Side-chain swaps in a nanobody against a DUF5678 protein

A lone arginine, carried on a helix, stood out in a site otherwise rich in acidic and hydrophobic side chains. The target was a DUF5678 domain-containing protein from Paenibacillaceae, and the binder was a nanobody.

Target sequence: MSDLRWNEVQERFPNEWVVFEATKAYSKEGQRYIEEMTVIDVFEDSSKALKRYSELHQQAPHREYCFFHTSRPEVVARERYMGIRGPR

Starting nanobody: QVQLQESGGGLVQAGGSLRLSCTTSGFTSSILALSWFRQAPGEEREFVGRIIVSASSTRYADSVKGRFTISRDNAKNTFYLQMNSLKTEDTAVYYCAAFGRLTQQEYWGQGTQVTVSS

Backbone model:
Amino acid sequence: MSDLRWNEVQERFPNEWVVFEATKAYSKEGQRYIEEMTVIDVFEDSSKALKRYSELHQQAPHREYCFFHTSRPEVVARERYMGIRGPR
Amino acid sequence: QVQLQESGGGLVQAGGSLRLSCTTSGFTSSILALSWFRQAPGEEREFVGRIIVSASSTRYADSVKGRFTISRDNAKNTFYLQMNSLKTEDTAVYYCAAFGRLTQQEYWGQGTQVTVSS
Repeated sequence: MSDLRWNEVQERFPNEWVVFEATKAYSKEGQRYIEEMTVIDVFEDSSKALKRYSELHQQAPHREYCFFHTSRPEVVARERYMGIRGPR
Repeated sequence: QVQLQESGGGLVQAGGSLRLSCTTSGFTSSILALSWFRQAPGEEREFVGRIIVSASSTRYADSVKGRFTISRDNAKNTFYLQMNSLKTEDTAVYYCAAFGRLTQQEYWGQGTQVTVSS
């Protein structure tokens, strides 16, 4: 229905691990830029987020699932290593 | 017609307890998270606590940890904020806010006043 931008996710879930599906993204110079997303789950620690991501990925490996900590200022990652992004 | 309605606010002496309720209706999708916020006059809105519904995990602001507890009653579509050991600085309008999983939207109640007298 509605997709969120990262700043909206950060405002809603500050200091949380967010598991989401990228719904609008593009690649440029080997980097993946995620503009819009659908939030799937939120966790306080990275191990729970990783477990949830792994379940989603096993079910649908072609869908662009990610998890990031909301302390990150943007959702950008090298294309070879999409999926796991922690706090800086 | 998504609606959230807070109730249970009122006047209570310091050291006392109150239980706020947030009744949810009109959700066509599951609620991913429900949060409580508060706002005192002349101040910015402050996060109080949140429950992630699927995991039943809760998180609280440092100012209320150990005193406030969030719970839910699935049968009644109601979330609760149990407030114990109340202090005068807890005086505020308390709001519940729900994040809908499918809509990806945040919905707010109208607020309920809590006044803690010394």

A structure prediction model was used to judge each swap, so all structures and outcomes here were computed, not measured. Numbering runs sequentially along each chain, without an antibody scheme, and residues belong to the binder unless marked as the target's.

In the starting model, CDR3 met that arginine, target R12, along with target F13 and the strand from T38 to D41. From CDR2, R50 and R59 formed salt bridges with target E16 in a loop. This design was the first running best.

1. The swap L102→I was made in CDR3, and the predicted outcome for binding was no change. Leucine had only grazed target M1, and isoleucine only grazed target S2, so branching probably mattered little at this edge. Leucine stayed.

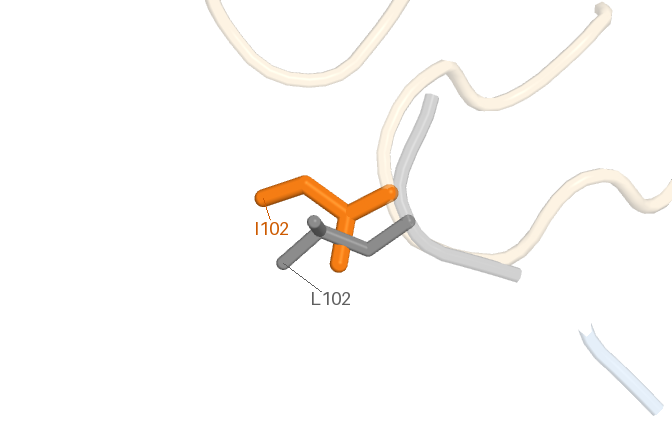
L102→I, with the old side chain gray and the new one orange; target residues, blue in other close-ups, are too distant to appear. In every panel, a dashed line is a polar contact in that particular model; the discussion ignores those that don't recur across predictions.

2. Predicted binding, given L102→N + T103→W, dropped sharply. Both original residues had merely brushed the target's N-terminus, and the variant could not be placed reliably. Those faint contacts did not explain the loss.

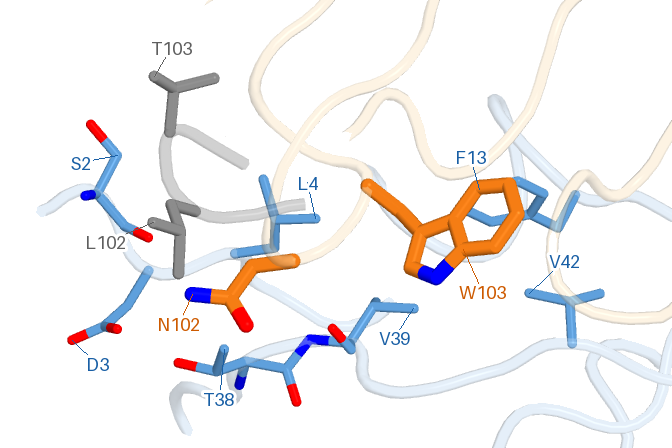
L102→N + T103→W laid onto the earlier pose, near target S2, L4, F13 and V39.

3. In the model, Q104→W + E106→Y appeared to leave the binder far worse at binding. Q104 had lain against target T38 and V39, hydrogen bonding to the latter's backbone, while E106 had paired with the charge of target R12. The two aromatics gave no dependable pose, and this design alone could not separate their effects.

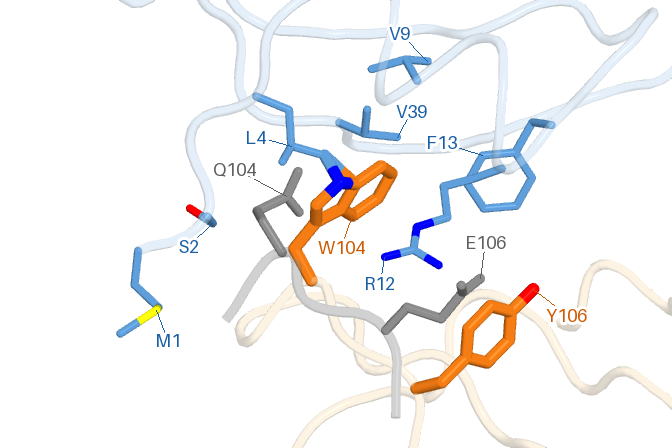
Q104→W + E106→Y, with target L4, R12, F13 and V39.

4. With T103→R + Q104→L, the computed outcome for binding was a steep decline. No trustworthy arrangement emerged. T103 had been peripheral, whereas Q104 had bonded to the target strand, so losing its amide was a plausible cause, though the added arginine might also have hurt.

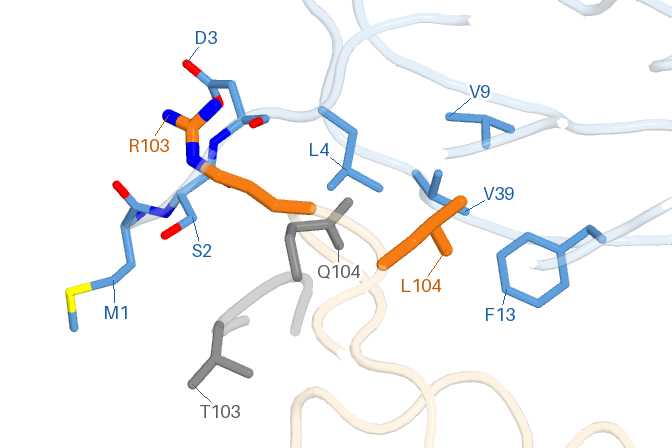
T103→R + Q104→L overlaid on the earlier pose, beside target M1, S2, L4 and V39.

5. Given E106→Y alone, modelled binding rose. Tyrosine gave up the salt bridge to target R12 but still lay against that residue and hydrogen bonded to its backbone. An aromatic ring can suit arginine's flat, charged end, which may explain the gain. The swap joined the running best, and it implicated Q104→W in the decline of design 3.

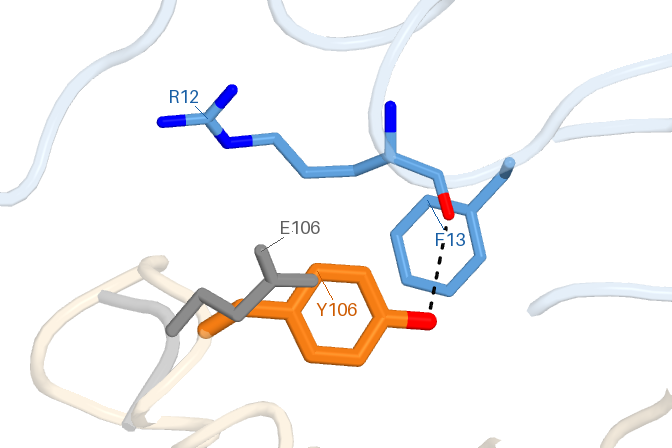
E106→Y beside target R12 and F13.

6. The pair R59→K + Q104→N appeared, in the model, to make binding much worse. R59 had touched target P14, N15, E16 and E44, and Q104 had reached target S2, L4, T38 and V39. The variant's placement was uncertain. Both swaps kept the general chemistry but shortened the side chain, suggesting that reach or geometry mattered in at least one place.

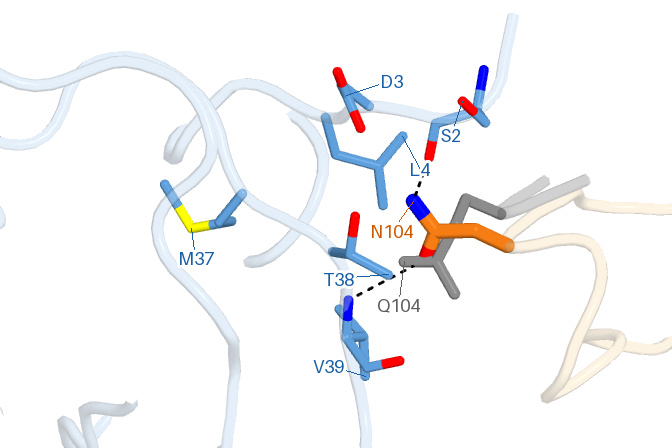
Q104→N, with target S2, L4, T38 and V39.

7. The swap L32→V was made in CDR1, and predicted binding declined. Leucine had spanned target F13 and V42, whereas valine reached only the latter. The shorter side chain probably covered this hydrophobic patch less well.

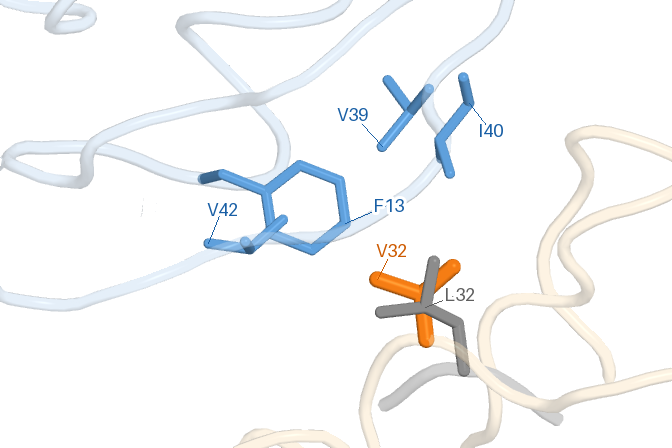
L32→V near target F13, V39, I40 and V42.

8. Expected binding, given R59→N, fell a long way. Asparagine hydrogen bonded to target E16 and the backbone of target N15, but the salt bridge and the contact with target E44 were gone. Neutral hydrogen bonds seemed a poor substitute for a long, positive side chain.

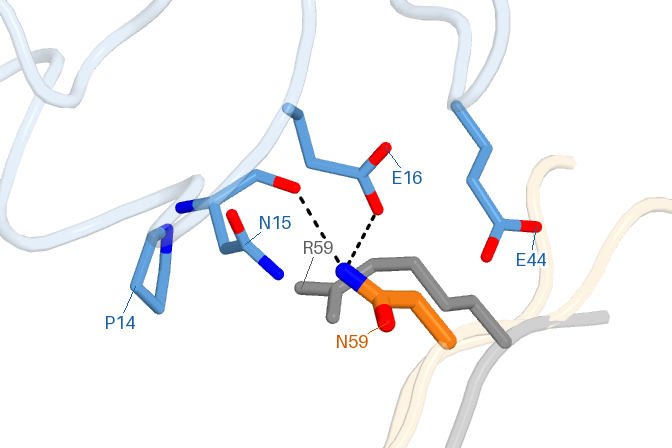
R59→N facing target P14, N15, E16 and E44.

9. In the model, S57→Y + G100→S left the binder better at binding. S57 in CDR2 had made no lasting contact, but tyrosine hydrogen bonded to target E16 and rested against target F43 and E44. Position 100 made no steady contact before or after. The added surface offered a possible explanation, although neither swap was tested alone. Both were carried forward.

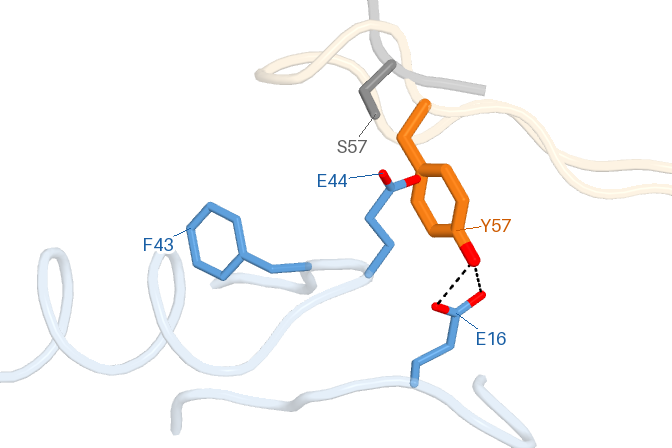
S57→Y with target E16, F43 and E44.

10. When R59→L was introduced, the predicted result for binding was a decline. Leucine still touched target E16 but could not form arginine's salt bridge, again pointing to charge as the useful property. Arginine was kept.

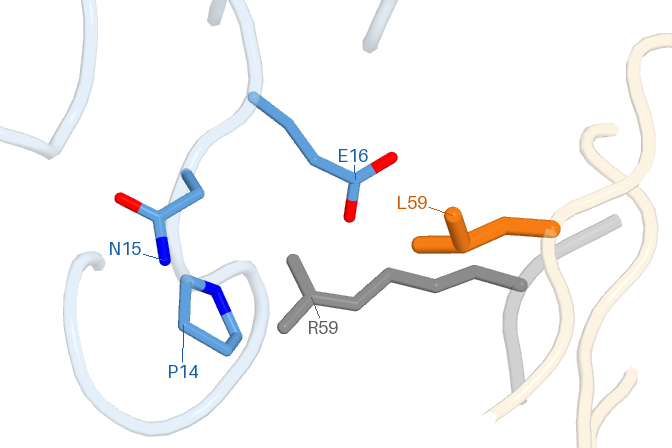
R59→L beside target P14, N15 and E16.

11. Computed binding, given S54→G + R101→Y, dropped steeply. R101 had bonded to the backbone of target I40 and formed a salt bridge with target D41, while tyrosine only skimmed target V39. Glycine also lost serine's faint contact with target D41. A looser hold on the strand may have contributed, through either swap.

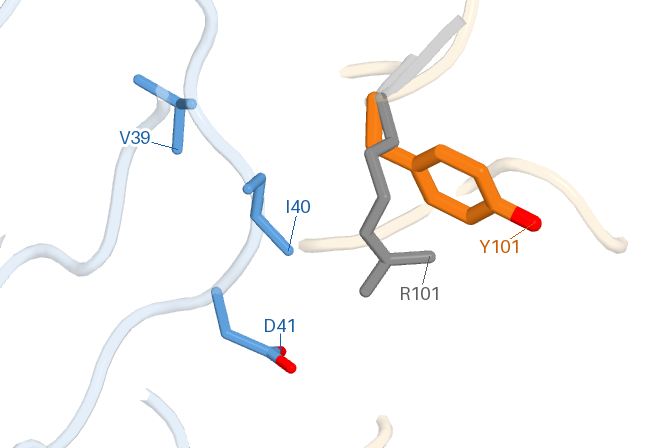
R101→Y near target V39, I40 and D41.

12. As modelled, F99→Y + R101→T left the binder no better or worse at binding. Y99 kept target R12 and F13 but lost target L4. T101 still leaned on target I40, without arginine's hydrogen bond or salt bridge, so losing those bonds was probably not the whole story in design 11. Neither swap was kept.

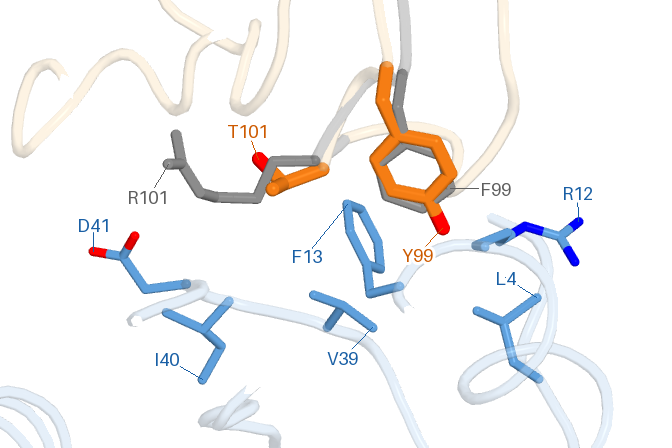
F99→Y + R101→T, with target L4, R12, F13, I40 and D41.

13. The swaps A55→G + F99→Y were made, and predicted binding was essentially unchanged. Position 55 had no stable contact either way, and the ring at 99 again stayed against target R12 and F13. Either aromatic seemed acceptable, and the running best stood.

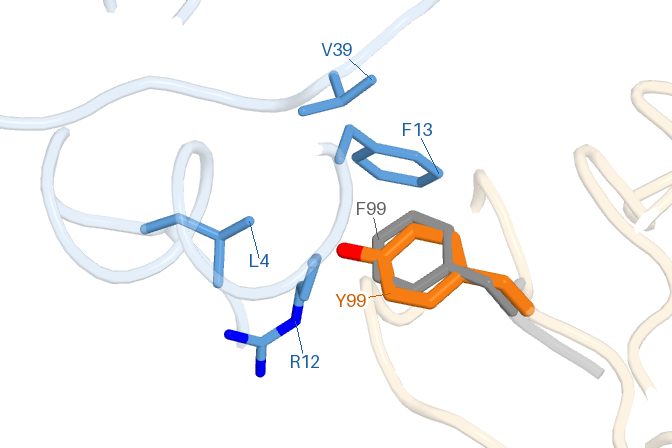
F99→Y among target L4, R12, F13 and V39.

14. Given Y57→N + Q104→H, modelled binding fell sharply. The swaps removed both the ring lying on target E16, F43 and E44 and the glutamine bonded to target V39. With two changes and no reliable pose, the loss could not be apportioned.

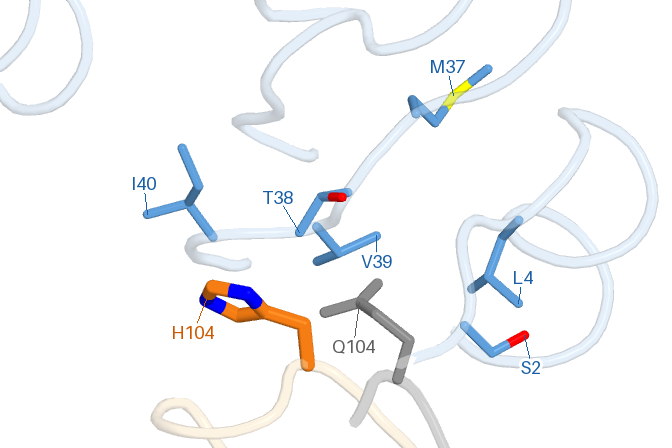
Q104→H near target S2, L4, T38 and V39.

15. In the model, R50→Q + T103→Q appeared to make the binder far worse at binding. R50 had joined the backbone of target R12, the ring of target F13 and the charge of target E16, and glutamine scarcely reached any of them. Q103 gained a backbone hydrogen bond with target S2, apparently too little to compensate.

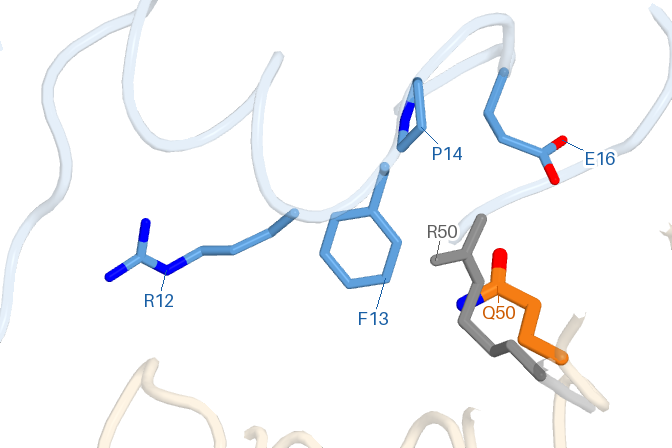
R50→Q with target R12, F13, P14 and E16.

16. With A55→D + Y57→R, the predicted outcome for binding was an improvement. Arginine kept tyrosine's contact with target F43 and traded target E16 and E44 for a salt bridge to target D41 and a hydrogen bond to the backbone of target V42. D55 made no steady contact, and L32 left its hydrophobic partners. Positive charge plausibly suited this acidic stretch, though the swaps were only tested together. Both entered the running best.

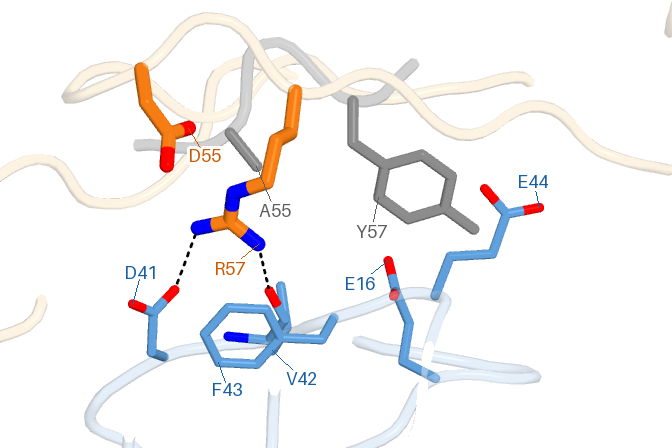
A55→D + Y57→R, with target E16, D41, V42, F43 and E44.

17. Predicted binding, given R59→D, dropped. Aspartate put a negative charge close to target E16, replacing a salt bridge with likely repulsion. R57 also lost its bonds to target D41 and V42, so the effect seemed to spread along CDR2.

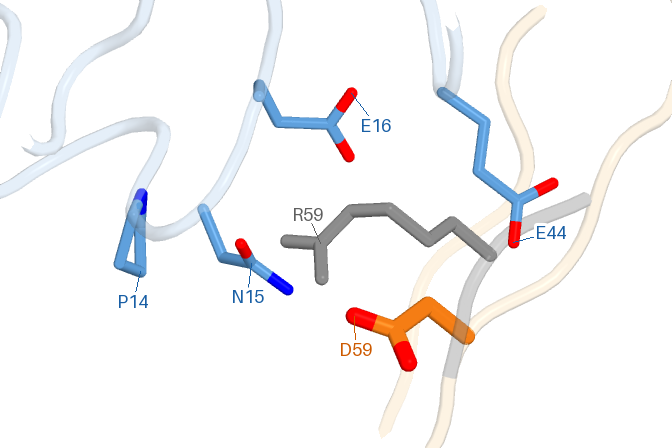
R59→D facing target P14, N15, E16 and E44.

The best overall was design 16, which differed from the start by A55→D + S57→R + G100→S + E106→Y. It was predicted to bind far better, with a confidently modelled interface.

Final nanobody: QVQLQESGGGLVQAGGSLRLSCTTSGFTSSILALSWFRQAPGEEREFVGRIIVSDSRTRYADSVKGRFTISRDNAKNTFYLQMNSLKTEDTAVYYCAAFSRLTQQYYWGQGTQVTVSS

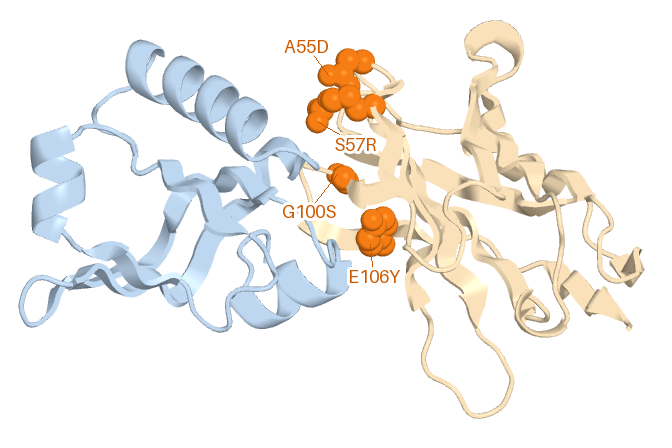
The whole final complex, with the target pale blue, the binder pale orange and the side chains that differ from the start as orange spheres.

The predictions favored three arginines in CDR2: R50 and R59 for target E16, and R57 for target D41 and the adjoining backbone. In CDR3 they favored Y106 against target R12, phenylalanine or tyrosine at 99 over target R12 and F13, and Q104 along the strand at target V39. Leucine was preferred to valine at 32, at least before that residue's contacts shifted. Position 101 accepted arginine or threonine, and 102 leucine or isoleucine.

They disfavored neutral or acidic residues at 59, as well as the paired swaps that included glutamine at 50, tyrosine at 101, or asparagine at 102 with tryptophan at 103. Every design that replaced Q104, always alongside another swap, was predicted to bind far worse, which argued for leaving that glutamine in place.